Interviewer: The target is a Pseudomonas phage tail assembly chaperone, or possibly one domain of it: MVARPSLNISLISALTVSTAEASARKAEAIERAWRSKMLESTQWLVIRDNEEMDMGEGTTLSAEQFKELLAYRQGLRDWPSTADFPNAEYRPVEPGWLEPVLQEHK

The starting binder is a nanobody, numbered straight along its chain: QVQLVESGGGLVQAGGSLRLSCAASGSIDSIILTGWYRQAPGKQRDFLAVIFDDGLKFYADSVKGRFTISRDNAKNTAYLQMNSLKVEDTAVYYCAARDSDDSGKRYWGQGTQVTVSS

This is the structural model for those sequences.
């Protein structure tokens, strides 16, 4: 009887790479969706600040909060280009005041 | 009180460049940011760029890559360098400044007209 053929090493390697690629694509999709949701959910703060500047009544965000908001949103825009992407542990850190403000808006 | 005076507006051909200046005077020590806005006829005044007292800068997506904000602290003057101008950049350009206090006190310049011709 001819020796039993071994499993195709190239096929096993291809399946292993395909599984790793699927996991990496899933992680990237999750992080892009999260990023898009955060950019979308914070956009109204930028719009409100612009309108308040035009209306002359003072802005609801302080100048320092506005700086923190813009820096956070820039971090979100840059997230897919950073070396740590798509590792959620290294997401841009939101300002501490942001979450309560977003909850009150809902 | 803070006074802001824009200058450098004018007529320029599409593809050209223009540099706007915003000279600040008065009680400017409390100013934490200076920004540029524009208003085209019949439109809302739109944010363009901001520079903070620590040198951080941010831009609206519509002008990123074409416009550069800067400041000369010795002259208390902010600048907006506008390159690759388009007809749709035609507007009155305003500089604005914000106080560091929590009330959001802000100051506006008088505006300078920029007209981009095709």
């Amino acid at each position: 009887m001819v020796a039993r053929p071994s499993l195709n090493i190239s096929l096993i390697s291809a399946l292993t790479v395909s599984t790793a690629e699927a996991s990496a694509r899933k992680a990237e999709a999750i992080e892009r969706a999260w990023r898009s949701k955060m950019l979308e959910s914070t956009q109204w703060l930028v719009i409100r600040d612009n309108e308040e500047m035009d209306m002359g009544e003072g802005t609801t965000l302080s100048a320092e909060q506005f700086k923190e908001l813009l820096a956070y949103r820039q971090g979100l825009r840059d997230w897919p280009s950073t070396a740590d992407f798509p590792n959620a542990e290294y997401r841009p850190v939101e300002p501490g005041w942001l979450e309560p403000v977003l909850q009150e808006h809902k | 009180q803070v006074q802001l005076v824009e200058s450098g507006g004018g007529l320029v051909q599409a593809g050209g460049s223009l540099r706007l200046s915003c000279a600040a005077s008065g009680s400017i020590d409390s100013i934490i940011l200076t920004g540029w806005y524009r208003q085209a006829p019949g439109k809302q005044r739109d944010f363009l760029a901001v520079i903070f007292d620590d040198g951080l800068k941010f831009y609206a997506d519509s002008v990123k890559g074409r416009f550069t904000i800067s400041r000369d602290n010795a002259k208390n003057t902010a600048y907006l360098q506008m390159n690759s101008l388009k007809v749709e950049d035609t507007a009155v350009y305003y500089c604005a400044a914000r106080d560091s206090d929590d009330s959001g006190k802000r100051y506006w310049g008088q505006g300078t007209q920029v007209t981009v011709s095709s």

How does it sit?

Designer: Against a largely helical surface. Framework Y37 and W108 rest on target M53, while R45 pairs with target D54. In CDR2, F52 and the binder's own D54 meet target K67, and F58 covers L70, A71 and Q74. CDR3's R98 forms a salt bridge with target D49. All structures and binding effects here are inferred by computation, not observed.

Interviewer: What does A96→F do?

Designer: A96, in CDR3, only grazes target M53. The mutant underperforms in silico, with no reliable placement on the target. A phenyl ring may not fit there. The start remains the reference, the design to beat.

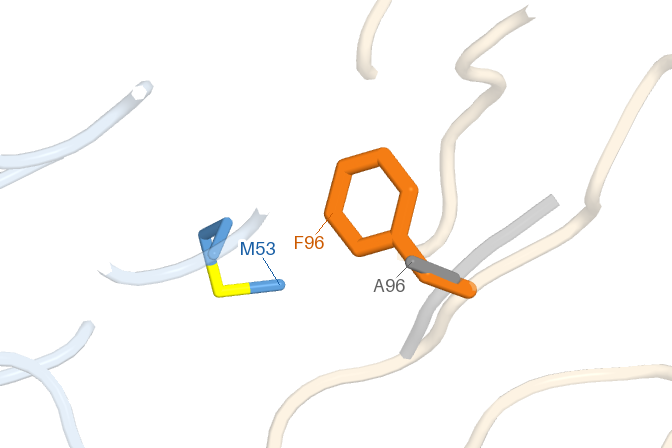
A96→F beside target M53, with the old side chain gray, the new one orange and target residues blue. These views use one predicted model apiece and draw its polar contacts as dashes; some don't hold up in repeat predictions, and the text doesn't count them.

Interviewer: And G104→R?

Designer: This CDR3 glycine brushes target G58 and T59. The mutation is predicted to boost binding and joins the reference. Arginine only skims target E57 and G58, but binder S103 gains a hydrogen bond to T59's backbone. Replacing flexible glycine may steady the loop.

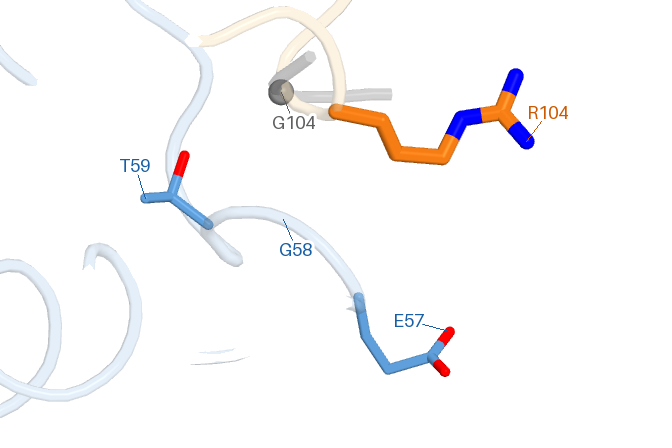
G104→R with target E57, G58 and T59.

Interviewer: What about F52→A?

Designer: F52 lies against target K67. The mutant comes out ahead in the prediction and becomes the reference. Alanine still touches K67, binder D53 gains a salt bridge to it, and I32 reaches target A63 and E64, though R98 loses a hydrogen bond to L61's backbone. Removing the ring probably lets neighbors settle closer.

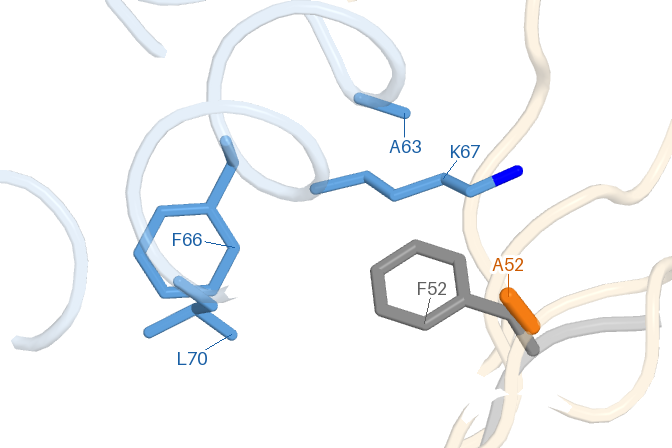
F52→A with target A63, F66, K67 and L70.

Interviewer: S100→T?

Designer: S100, in CDR3, has only marginal contact with target A63. The prediction is essentially unchanged, so serine stays. Threonine makes no lasting contact, suggesting a peripheral position, although binder I32 picks up target K67.

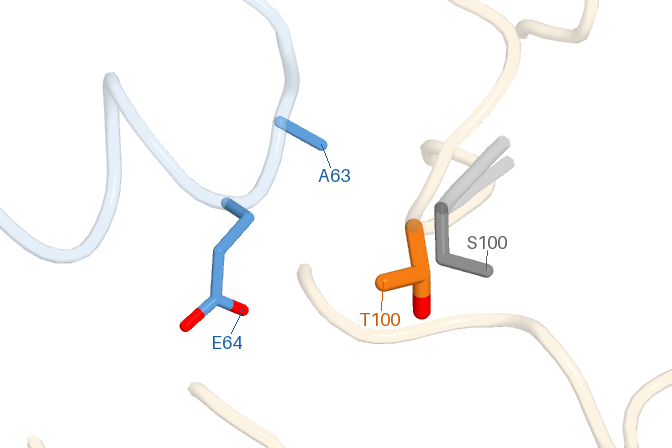
S100→T near target A63 and E64.

Interviewer: How does R98→E fare?

Designer: Besides pairing with target D49, R98 lies against M53, A63 and F66 and hydrogen-bonds to T59. The mutant is far less likely to bind, by the model, and is dropped. No dependable pose emerges, plausibly because glutamate is shorter and repels D49.

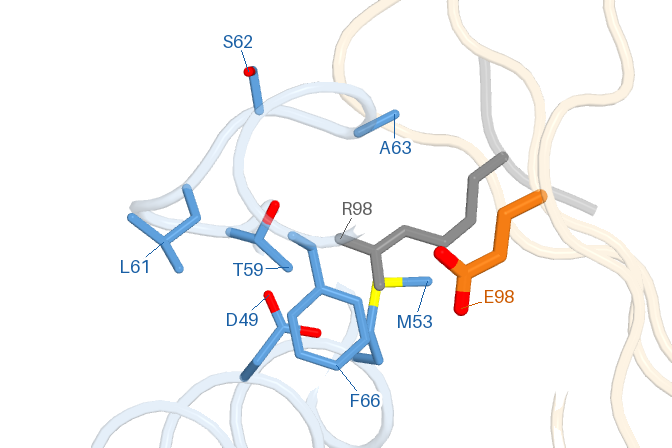
R98→E among target D49, M53, T59, L61, S62, A63 and F66.

Interviewer: And I32→N, in CDR1?

Designer: I32 rests on target A63 and E64. The mutation is computed to be neutral and isn't kept. Asparagine touches both only lightly. Binder D53 loses its salt bridge while R98 regains its bond to target L61, changes that may cancel.

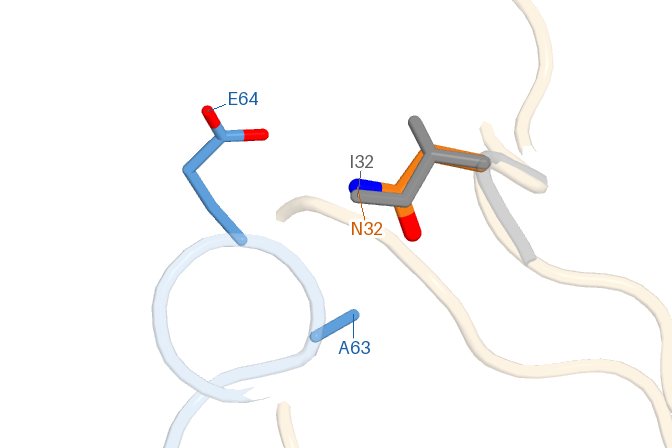
I32→N with target A63 and E64.

Interviewer: What happens with S103→L?

Designer: S103 sits against target T59 and hydrogen-bonds to its backbone. Leucine is computed to be strongly unfavorable, so the reference stands. The binder adopts a different pose, with L103 on target F66 and K67. A bulky hydrophobic side chain may not fit beside the T59 loop.

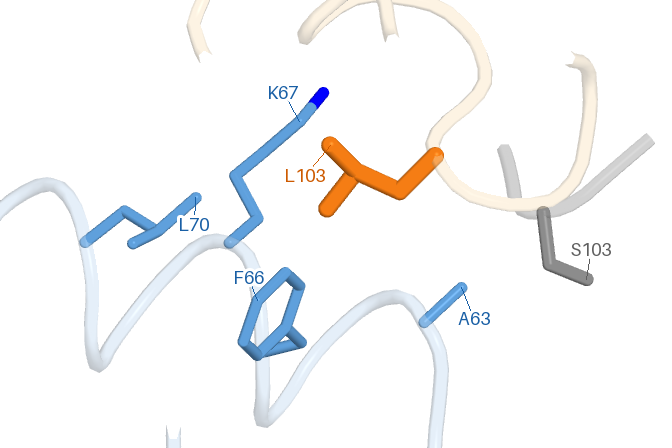
S103→L with target A63, F66, K67 and L70, the old binder laid onto the new pose.

Interviewer: R98→S together with R106→T?

Designer: R98 has its contacts around target D49. R106, also in CDR3, leans on target M53 and hydrogen-bonds to the backbone of E52, M53, M55 and E57. The pair comes out far behind in the prediction and is discarded, with no credible pose. Losing R98 could be enough, given the glutamate result, but this mutant can't separate the two mutations.

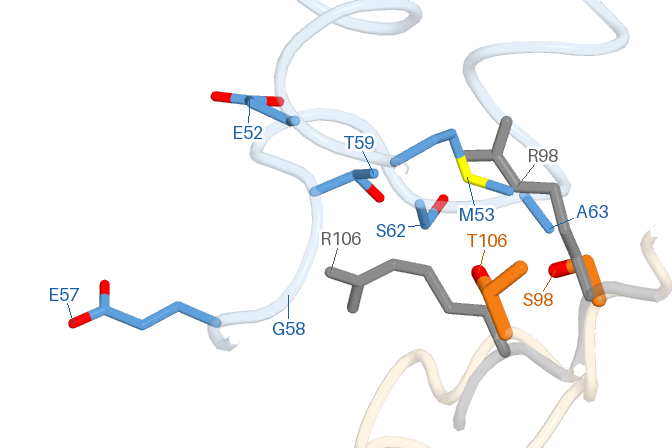
R98→S and R106→T laid onto the earlier pose, with target E52, M53, E57, G58, T59, S62 and A63.

Interviewer: Y59→E, in CDR2?

Designer: Y59 hydrogen-bonds through its backbone to target R77. The mutation is predicted to diminish binding and is left out. Glutamate holds no stable contact, despite its opposite charge to R77, though binder L56 gains target K67. It may support the local backbone less well.

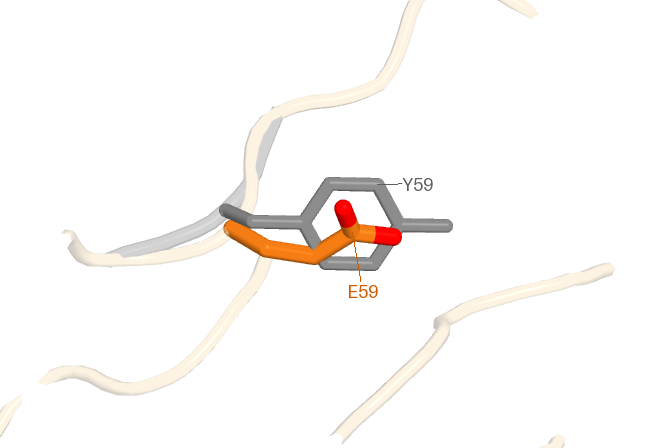
Y59→E, with no target residue close enough to draw.

Interviewer: What about R106→G alone?

Designer: R106 has that contact with target M53 and those hydrogen bonds to the nearby backbone. The mutant outperforms the reference in silico and replaces it. Glycine makes no persistent contact, and S103 loses its bond to target T59. However, binder L33 gains target F66, while Q44 and R45's backbone engage target D54. Removing the long side chain may allow better seating elsewhere.

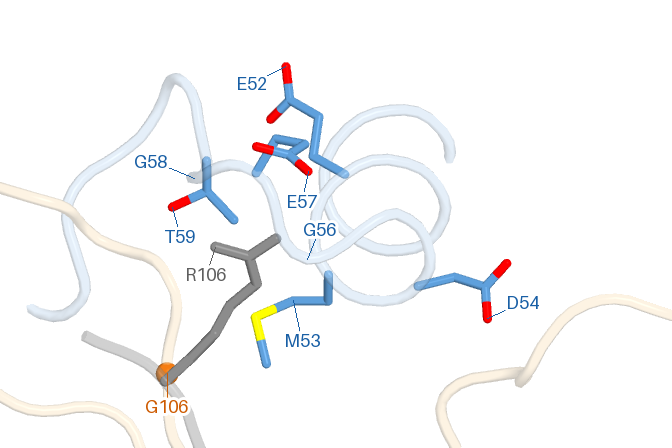
R106→G with target E52, M53, D54, G56, E57, G58 and T59.

Interviewer: And R98→Y?

Designer: R98 currently touches target D49, M53, F66, T59 and L61. Tyrosine underperforms badly in silico, so arginine stays. The ring still meets M53 and F66, but the D49 salt bridge becomes a hydrogen bond, and the bonds to T59 and L61 disappear. Packing apparently can't replace arginine's charge and hydrogen-bond donors.

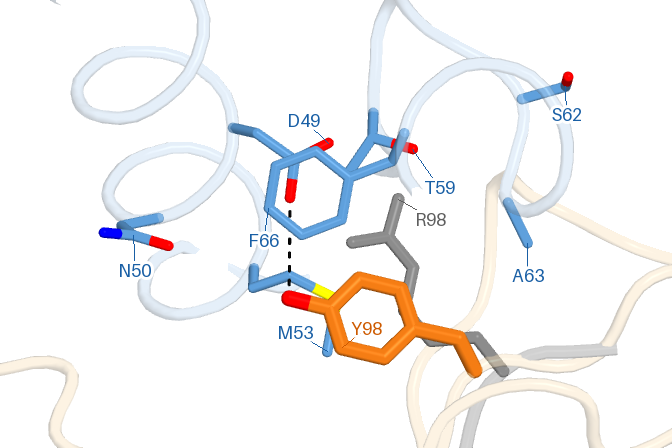
R98→Y among target D49, N50, M53, T59, S62, A63 and F66.

Interviewer: D53→P with Y59→V?

Designer: Binder D53 pairs with target K67 but lies near the like-charged E64. Y59 now only grazes target R77. Together the mutations are computed to be favorable, and both enter the reference. Proline has no consistent contact, while valine's backbone hydrogen-bonds to R77. Binder I32 and L56 gain target K67, and F47 packs against N50. Relieved repulsion or a better-set backbone could explain it, but neither mutation can be credited alone.

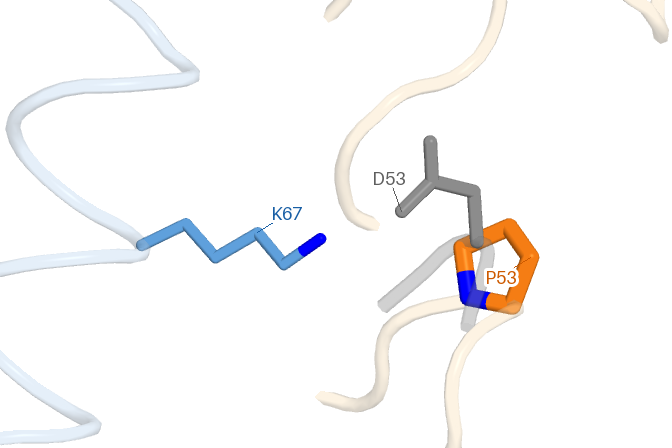
D53→P beside target K67.

Interviewer: S103→G?

Designer: By now S103 just brushes target G58. The mutant comes out level in the prediction and isn't adopted. Glycine skims target T59 and A63, and R98 bonds to L61's backbone again. Taken with leucine, this suggests small size matters more than the hydroxyl.

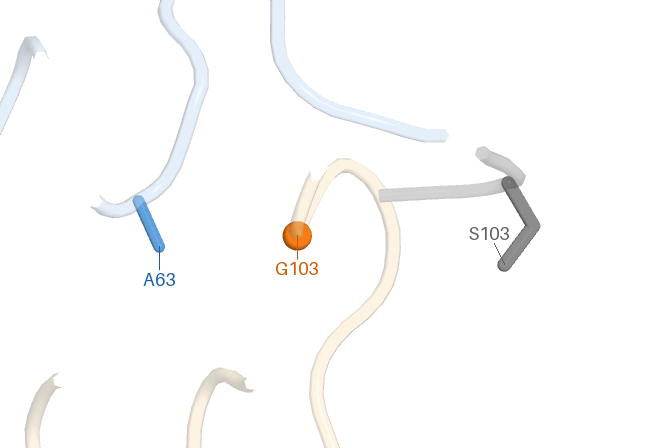
S103→G near target A63, the old binder laid onto the new pose.

Interviewer: How about L33→Y?

Designer: L33, in CDR1, nestles against target F66 and K67. The mutant is about as likely to bind, by the model, so leucine stays. Tyrosine contacts target A63 and F66, and binder F47 and V50 add hydrophobic contacts. That may offset the loss of the salt bridges from R45 and R98.

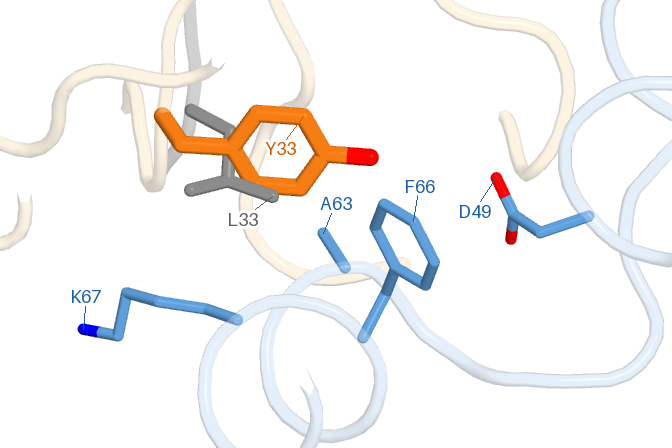
L33→Y with target D49, A63, F66 and K67.

Interviewer: R104→Q?

Designer: R104 now runs along target T59, L61 and S62, with a backbone-to-backbone hydrogen bond to T59 and another bond to T60's backbone. Glutamine performs similarly in silico, leaving the reference unchanged. It keeps the T59 backbone pairing and hydrogen-bonds to S62's backbone, so positive charge seems dispensable here.

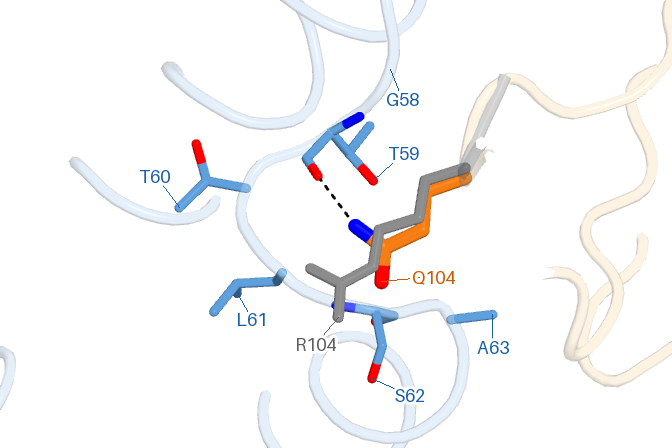
R104→Q along target G58, T59, T60, L61, S62 and A63.

Interviewer: V59→L?

Designer: V59's backbone bonds to target R77. Predicted binding hardly moves, and valine is retained. Leucine keeps that bond, and binder L56 gains target L70. Either hydrophobic residue seems to support the backbone contact that glutamate loses.

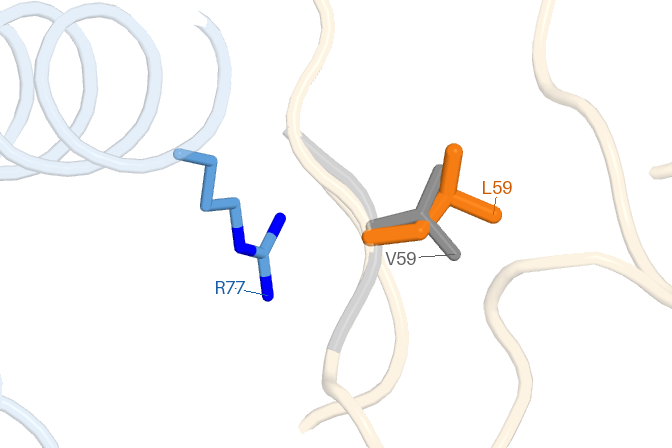
V59→L beside target R77.

Interviewer: And L33→R?

Designer: L33 still rests on target F66 and K67. The mutation is predicted to diminish binding sharply and is rejected. Arginine touches F66 and pairs with target D49, but the pose shifts. Binder Y37 leaves target M53, and R45 loses its backbone bonds to N50 and D54. Since tyrosine fits, charge is a likelier problem than size, perhaps through competition with R98 for D49.

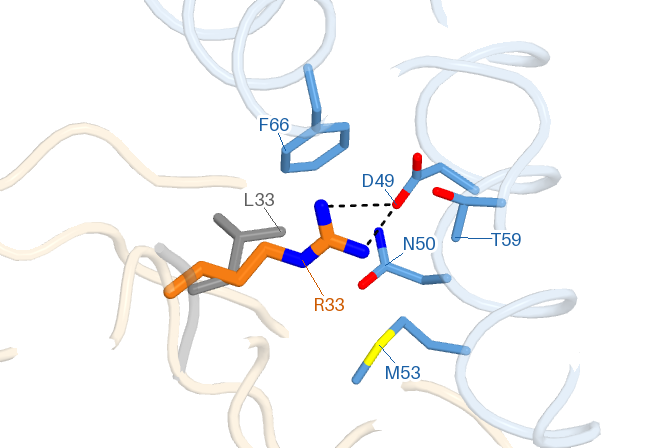
L33→R with target D49, N50, M53, T59 and F66, the old binder laid onto the new pose.

Interviewer: What does A52→W do?

Designer: A52 sits against target K67. The mutant falls far behind in the prediction, and alanine stays. Tryptophan contacts K67 and L70, but binder I32 loses K67, R45 loses a bond to target D54, and R104 leaves L61. Like phenylalanine, it probably holds the surfaces apart.

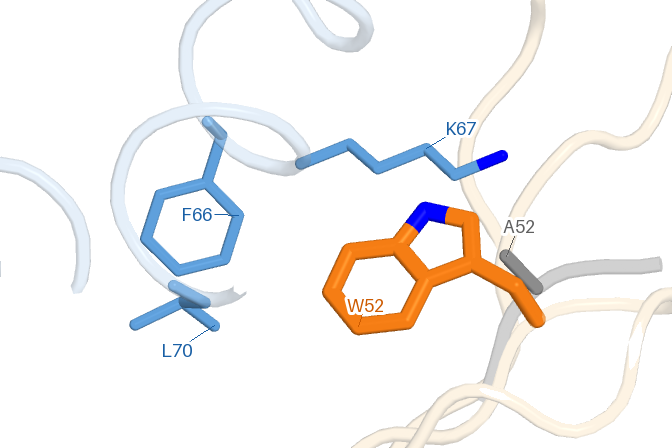
A52→W with target F66, K67 and L70.

Interviewer: Which design is best overall?

Designer: The one carrying F52→A, D53→P, Y59→V, G104→R and R106→G. It far outperforms the start in silico, with a confidently modelled interface. Its sequence is: QVQLVESGGGLVQAGGSLRLSCAASGSIDSIILTGWYRQAPGKQRDFLAVIAPDGLKFVADSVKGRFTISRDNAKNTAYLQMNSLKVEDTAVYYCAARDSDDSRKGYWGQGTQVTVSS

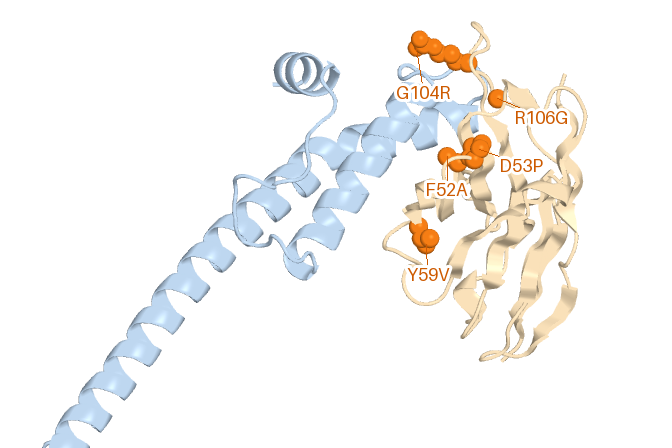
The final complex, target pale blue and binder pale orange, with side chains that differ from the start as orange spheres.

Interviewer: So what does this target want from a binder?

Designer: The predictions favor arginine at binder position 98, reaching target D49 and T59 across M53 and F66. They favor an uncharged, hydrophobic residue at 33 against F66, small residues at 52 and 103, and glycine over arginine at 106. At 104, arginine or glutamine can follow the T59 loop. At 59, valine or leucine suits the backbone bond to R77, with proline at 53 accompanying both.

Around these, the modelled interface rests on binder Y37 and W108 covering target M53, and F58 lying along the helix from L70 to R77. Binder R45, D54 and D61 pair with target D54, K67 and R77, respectively.

The predictions argue against replacing R98, adding bulk at 52, 96 or 103, and placing arginine at 33 or glutamate at 59. A residue's own contacts can mislead here, since what it does to its neighbors' fit often seems to matter more.